Designing an antibody Fv against prevent-host-death protein

Target, prevent-host-death protein from Actinomycetes: MVTEVQWSELQRDPKQVAQLADQGTVRVRRRDGAPLLLIREDRAEATSEGSITAARALRNVLSHLPHDIAAAALLDEFPWVDVMPADAQAEFVKDFARAFQASAELGEWSILTQTVIEWRSTAAIFADPVLAASLTGPIEGDFGPVPEPVGEAADDSQEG

Starting Fv, with heavy (HC) and light (LC) chains each numbered sequentially: VH: QVQLVQSGAEVKKPGSSVKVSCKASGGSISDLIISWVRQAPGQGLEWMGWIISRLGVANYAQKFQGRVIITADESSNTAYMELNSLKSEDTAVYYCAKGRLDYSYDSGRYFLSYFDIWGQGTMVTVSS VL: DIVLTQTPLSLPVSLGDQASISCRSSQSVVDSNGNSAFHWYLQKPGQSPKLLIYKVSNRYSGVPDRFSGSGSGTDFTLKISRVEAEDLGVYFCSQYTGPPKLTFGAGTKLELK

Predicted starting complex, target first:
């Protein structure tokens, strides 16, 4: 249960606000900044410890699997992974596990969110050769691999 | 060739928001990556985020996550950057730029590599 | 984050001089195929940055052949064989070695003595 108070209520009656925080998370509104959360320390610590435990367990499970099987294990949540070549899928699995652990350890979950967004963008480019061509530039010389379209023959294989 | 034209200079108070526009011509915005880069007075360049209009996907630098919203409107051929909860240190020239991707064999992904076409810049001044 | 350190921060020249600007990265920006996403921009006074050199050594369209880029690993150099008045401004290096780490150097101001 999230209870909301004004900053002035915290200043006037800290005992009441503390009692509210014992019952659940308290959202403290401020005029000059983003709202804050007032949470029992033991509850915040348990959440942090649980997140780190989950991240380590995931990394351990995935590290004991061949890369293709590890990638397949994530497909239900991230079905777009399937459009990427096997090497890219393996790198996604490694990055996902690493970003999850970093997010848990630092309490900064935008690390994981941004990692997933960037991989989803890469998968979309692999699936769309017209977009890939427009975004990779008119540079002469050595280009990265041009993705093959799903169900189309746009064959522009290049060596790095 | 694609050209990028930005909206005019703005003066804002702390705590408010600013929305800068970047209109593309000579090409469809749906075929572009539009990136936003800012430059505080006398300072270097700082990347803020990017959008691929066709995919509806925006990516943000960690520093700006939660304060910046990057969008694109294909019907007006215009990208937008909105920066919220402005502070005096947000005083800068804000550029939009056309991004180019490269492929990384080491990471298995496409990544934003360089900016070949830049808008003229929009000065945003945050003062009391 | 990868830190790009440019030297010098200010480079006074006379027109017609050779100029050399260095950019050093805090770790290698070369991939396993020998490619680098390392680039140079010029920002003339009162203007937006313009792409000058991409992927270490490739001149962008319309860039005069007096500009050349070189380097590998952690050390990259931009050279101007004969400085002209239109070359004055601030030069920035940039790199990308992993998501989400697109970074710029602090700039080198090329200015008249």
């Amino acid at each position: 249960m999230v209870t909301e108070v004004q900053w002035s209520e915290l200043q006037r009656d800290p005992k009441q606000v503390a009692q509210l925080a014992d019952q659940g998370t308290v959202r403290v509104r401020r005029r000059d900044g983003a709202p804050l959360l007032l949470i029992r320390e033991d509850r915040a610590e348990a959440t942090s410890e649980g997140s780190i435990t989950a991240a380590r367990a995931l990394r351990n499970v995935l590290s004991h699997l061949p890369h293709d099987i590890a990638a397949a294990a994530l497909l239900d949540e991230f079905p777009w992974v399937d459009v990427m070549p096997a090497d890219a899928q393996a790198e996604f699995v490694k990055d996902f596990a690493r970003a999850f652990q970093a997010s848990a350890e630092l309490g900064e979950w935008s690390i994981l969110t941004q990692t997933v967004i960037e991989w989803r963008s890469t998968a979309a480019i692999f699936a769309d050769p017209v977009l890939a061509a427009s975004l990779t530039g008119p540079i002469e010389g050595d280009f990265g691999p041009v993705p093959e379209p799903v169900g189309e023959a746009a064959d522009d294989s290049q060596e790095g | 060739q694609v050209q990028l034209v930005q909206s005019g200079a703005e003066v804002k108070k702390p705590g408010s928001s600013v929305k800068v526009s970047c209109k593309a011509s000579g090409g469809s915005i749906s075929d572009l990556i539009i990136s936003w880069v800012r430059q505080a007075p006398g300072q270097g360049l700082e990347w803020m985020g990017w959008i691929i209009s066709r995919l509806g996907v925006a990516n943000y630098a960690q520093k700006f996550q939660g304060r910046v919203i990057i969008t694109a409107d294909e019907s007006s051929n215009t990208a937008y950057m909105e920066l919220n909860s402005l502070k005096s240190e947000d005083t800068a020239v804000y550029y939009c730029a056309k991004g180019r991707l490269d492929y990384s064999y080491d990471s298995g992904r496409y990544f934003l590599s360089y900016f070949d076409i830049w808008g003229q810049g929009t000065m945003v001044t945050v003062s009391s | 984050d990868i830190v790009l350190t440019q030297t010098p921060l200010s480079l006074p020249v006379s027109l017609g001089d050779q100029a050399s600007i260095s950019c050093r990265s805090s770790q290698s920006v070369v991939d396993s195929n020998g490619n680098s996403a390392f680039h140079w921009y010029l920002q003339k006074p009162g203007q937006s940055p313009k792409l000058l050199i991409y992927k270490v050594s490739n001149r962008y369209s319309g860039v005069p052949d007096r500009f050349s880029g070189s380097g590998s690993g952690t050390d990259f150099t931009l050279k101007i064989s004969r400085v002209e008045a239109e070359d004055l401004g601030v030069y920035f290096c940039s790199q990308y070695t992993g998501p989400p780490k697109l970074t710029f150097g602090a700039g080198t101001k090329l200015e008249l003595k």

The structures and effects on binding below were computed by a structure prediction model, so they are plausible guesses rather than measurements.

Round 1. HC Y103F removed the hydroxyl from a CDR-H3 tyrosine that lay against target F126 and P145. The variant was predicted to bind worse and was set aside. It could not be placed reliably on the target, so the hydroxyl may have mattered, but no contact showed why.

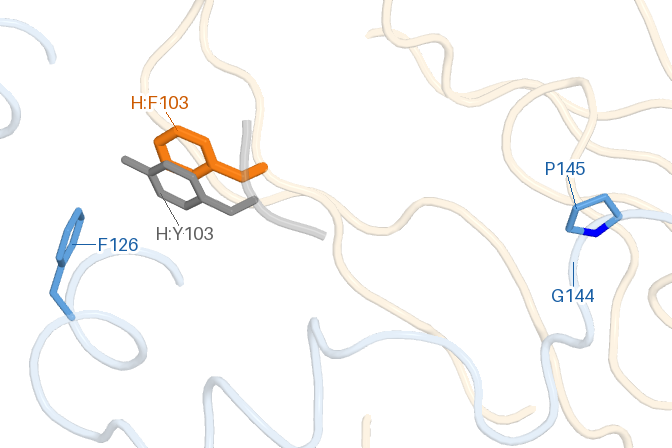
HC Y103F near target F126 and P145, with the old side chain in gray, the new one in orange and target residues in blue. Here and below, any dashes link polar atoms that lie close in one sampled model; the text counts only contacts that most of the models share.

Round 2. HC R109I replaced a CDR-H3 arginine that formed salt bridges with target D95 and E118 and rested on W119. Predicted affinity was higher, and this became the working design. The isoleucine met target W119 and T122, while a shift in pose brought HC I52 and HC L55 onto target I125. Nonpolar packing apparently outweighed the lost charge pairing.

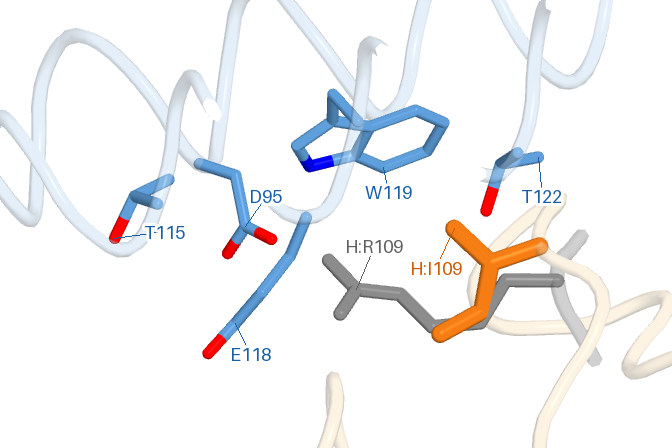
HC R109I among target D95, E118, W119 and T122.

Round 3. HC L55V/N59H/S107R altered CDR-H2 and CDR-H3. The leucine had touched target I125, D128 and L131, the asparagine had hydrogen-bonded to S121, and the serine had grazed E91 and W119. The combination was predicted to bind more weakly and was dropped. The histidine kept the hydrogen bond and reached target I117 and E118, but the valine only brushed A124. The arginine paired with target D95 while approaching the like charge of R98. Lost packing or repulsion could have been responsible, though no change was tested separately.

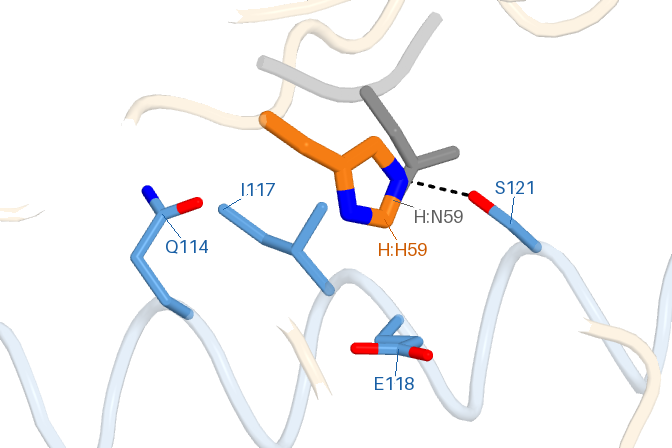
HC N59H beside target I117, E118 and S121.

Round 4. HC L101S exchanged a CDR-H3 leucine that held target L135 through side-chain packing and a backbone-to-backbone hydrogen bond. Predicted affinity was lower, so the leucine stayed. Serine preserved the hydrogen bond but lost the packing, which suggested that this site needed a hydrophobic side chain as well.

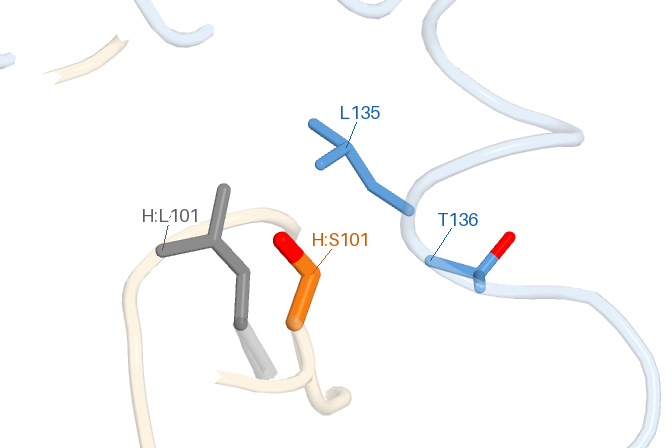
HC L101S at target L135 and T136, with the old binder superimposed on the new pose.

Round 5. HC R100F replaced a CDR-H3 arginine that hydrogen-bonded to the backbone of target S134 and leaned on L135. Predicted binding was about the same, and the change was not adopted. The ring settled against target T136 and G137, perhaps trading the old contacts for others of similar worth.

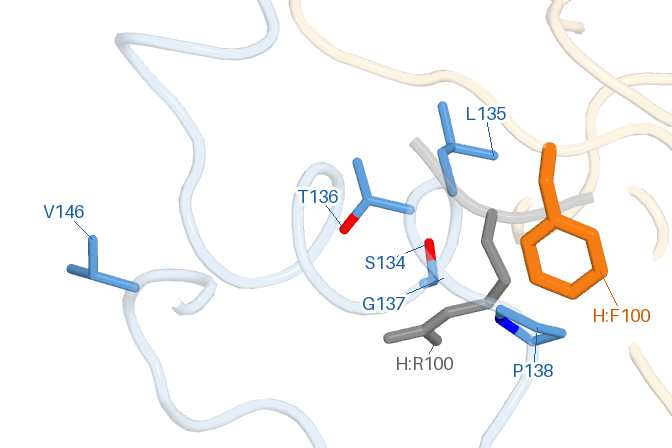
HC R100F along target S134, L135, T136 and G137.

Round 6. HC N59D put a negative charge on the CDR-H2 residue that hydrogen-bonded to target S121. This variant was predicted to bind far worse and was discarded. No dependable pose emerged, leaving repulsion from nearby target E118 as only a possible explanation.

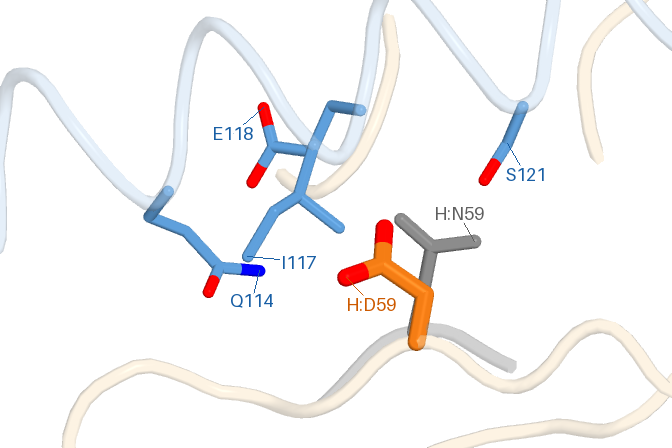
HC N59D near target E118 and S121, with the variant superimposed on the earlier design's pose.

Round 7. HC G108L added a side chain where a CDR-H3 glycine had only skimmed target A88, E91, W119, T122 and F126. The result was predicted to bind more tightly, and the change joined HC R109I in the working design. The leucine lay against target D87 and E91, probably covering helix surface that glycine had left open. The pose also moved, bringing HC I33 onto target L135 and HC W50 onto I117, while HC I52 and HC L55 left I125.

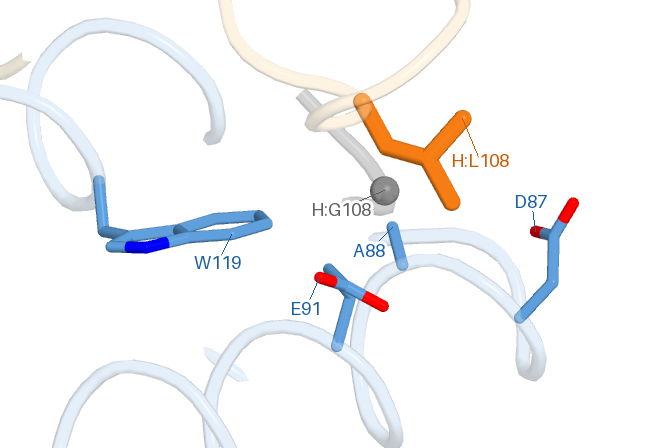
HC G108L facing target D87, A88 and E91.

Round 8. HC L101F/L108W/Y114P changed CDR-H3, where HC L101 had contacted target I125 and L135, HC L108 had met D87 and E91, and HC Y114 had rested on I139. Predicted affinity was much lower, and none of the changes was kept. The phenylalanine touched target L135 and T136 without the backbone hydrogen bond, the tryptophan moved to A88, T122 and F126, and the proline made no lasting contact. Bulkier rings or the rigid proline may have distorted the loop, but their effects could not be separated.

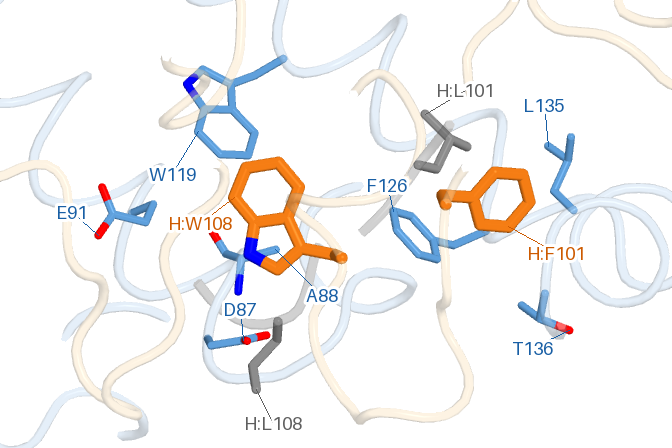
HC L108W/L101F with target A88, E91, F126 and L135, the old binder overlaid on the new pose.

Round 9. HC A58S/I109R/Y110F restored the starting arginine alongside new changes in CDR-H2 and CDR-H3. The alanine had grazed target I117, and the isoleucine had rested on W119. The tyrosine had contacted target T122, I125 and T136, with a backbone hydrogen bond to T122. Together the changes were predicted to bind better, and all entered the working design. The serine still only grazed target I117, the arginine regained its salt bridges with D95 and E118, and the phenylalanine added F126 to the tyrosine's contacts. HC I52 and HC L55 also returned to target I125. Charge pairing and fuller hydrophobic packing plausibly helped, but no single change could be credited.

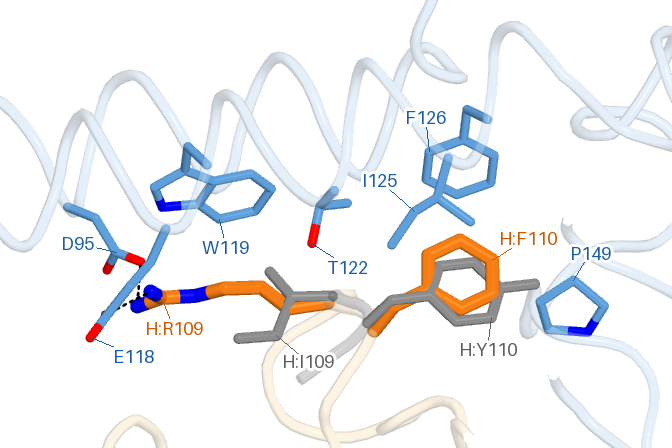
HC Y110F/I109R among target D95, E118, T122, I125 and F126.

Round 10. HC L101Y/Y105D/F110N made CDR-H3 more polar. The leucine had contacted target I125 and L135, HC Y105 had no steady partner, and the phenylalanine had covered target T122, I125, F126 and T136. The variant was predicted to bind far more weakly and was not carried forward. HC Y101 kept the leucine's contacts and added target T136, the aspartate brushed D87, and the asparagine held nothing consistently. Losing the ring from that largely hydrophobic patch was a likely cause, although the other changes may have contributed.

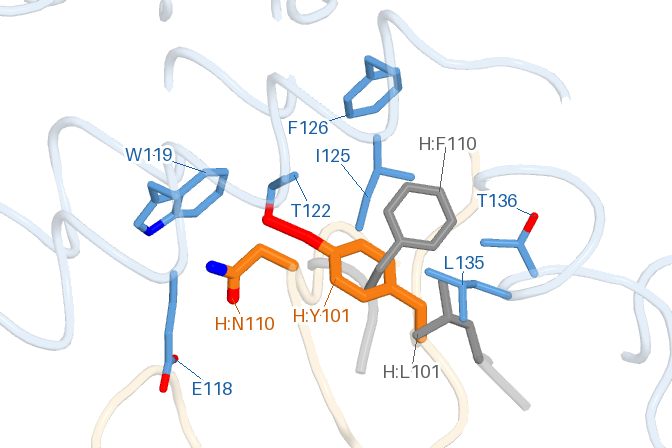
HC L101Y/F110N near target T122, I125, F126, L135 and T136.

Round 11. HC Y105T/L108R was combined with LC N58P in CDR-L2. Of the old residues, only the leucine had steady contacts, with target D87, A88 and E91. Predicted affinity was essentially unchanged, and the working design stood. The arginine covered the same residues and formed a salt bridge with target D87, while the threonine and proline found no partner. Its long side chain seemingly substituted for leucine, though the accompanying changes could have masked a gain or loss.

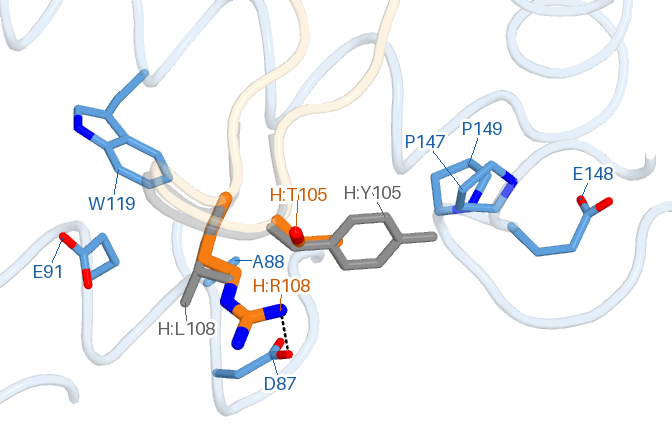
HC L108R/Y105T with target D87, A88, E91 and E148.

Round 12. HC Y105D, now made alone, replaced a CDR-H3 tyrosine that had no persistent target contact. It was predicted to bind worse, so the tyrosine remained. The aspartate also lacked a partner, and direct contacts did not explain the result. Its charge may have been unfavorable near target E148, or the cost may have come from the shifted pose, in which HC I52 and HC L55 left target I125.

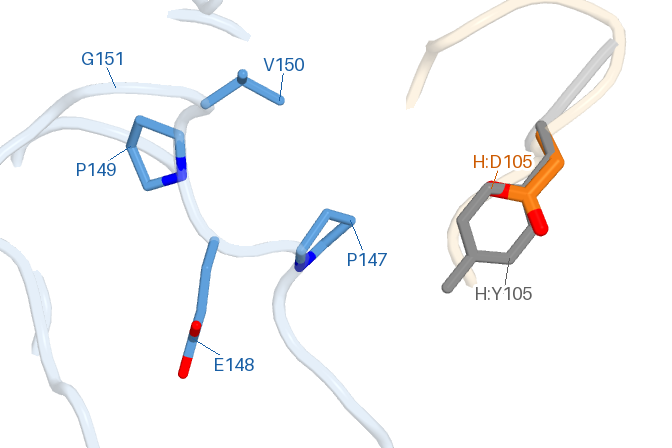
HC Y105D near target P147, E148 and P149.

Round 13. HC Y103M put a flexible side chain in place of the ring that lay on target F126. Predicted affinity was far lower, and the change was dropped. Methionine made no stable contact, and CDR-H2 again slid off target I125. Taken with round 1, this suggested that both the ring and the hydroxyl of tyrosine were useful.

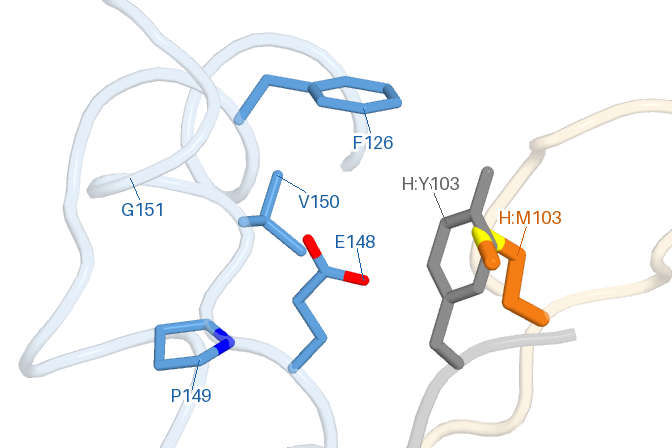
HC Y103M near target F126, E148 and P149.

Round 14. HC R109N shortened and neutralized the arginine that paired with target D95 and E118 and lay along W119. The variant was predicted to bind much more weakly, leaving the working design as it was. Asparagine touched target W119 and T122, as isoleucine had in round 2, but CDR-H2 lost its hold on I125. A short polar residue presumably offered neither arginine's salt bridges nor isoleucine's hydrophobic surface.

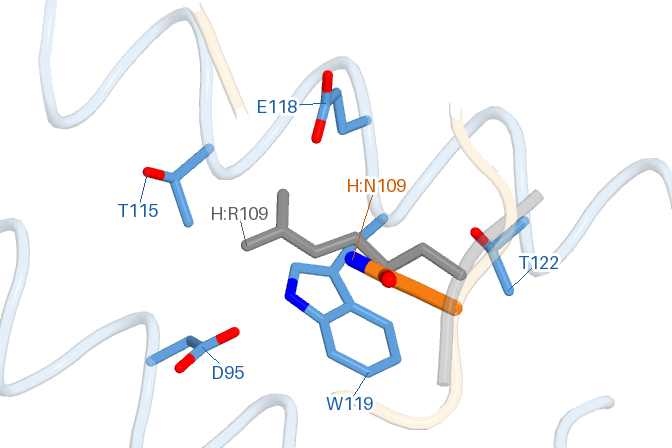
HC R109N among target D95, E118, W119 and T122.

The best design came from round 9 and differed from the start by HC A58S/G108L/Y110F. It was predicted to bind far better than the starting Fv, with moderate confidence in the modelled interface.

Final design: VH: QVQLVQSGAEVKKPGSSVKVSCKASGGSISDLIISWVRQAPGQGLEWMGWIISRLGVSNYAQKFQGRVIITADESSNTAYMELNSLKSEDTAVYYCAKGRLDYSYDSLRFFLSYFDIWGQGTMVTVSS VL: DIVLTQTPLSLPVSLGDQASISCRSSQSVVDSNGNSAFHWYLQKPGQSPKLLIYKVSNRYSGVPDRFSGSGSGTDFTLKISRVEAEDLGVYFCSQYTGPPKLTFGAGTKLELK

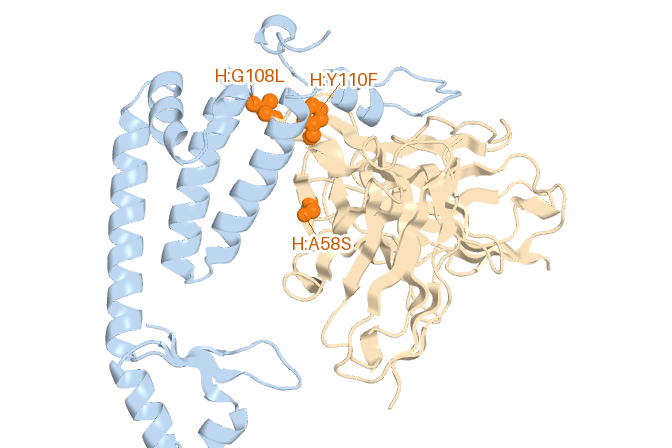
The whole final complex, with the target in pale blue, the binder in pale orange and side chains that differ from the start as orange spheres.

The predictions favored an interface carried mainly by CDR-H3, with hydrophobic side chains over target I125, F126 and L135. That meant leucine at HC 101 with its backbone hydrogen bond to target L135, tyrosine at HC 103 and probably an aromatic ring at HC 110. At HC 108, leucine against target D87 and E91 was preferred to glycine. HC 109 suited either arginine, reaching target D95 and E118, or isoleucine against W119, while HC 100 tolerated arginine or phenylalanine. CDR-H2 supported the final model, with HC I52 and HC L55 on target I125, HC R54 paired with D128, and a neutral HC N59 hydrogen-bonded to Q114.

The predictions disfavored aspartate at HC 59 or HC 105, small polar residues at HC 101 or HC 109, and phenylalanine or methionine at HC 103. Aromatic rings at HC 101, tryptophan at HC 108, asparagine at HC 110 and proline at HC 114 also looked risky, though each was tried only in combination.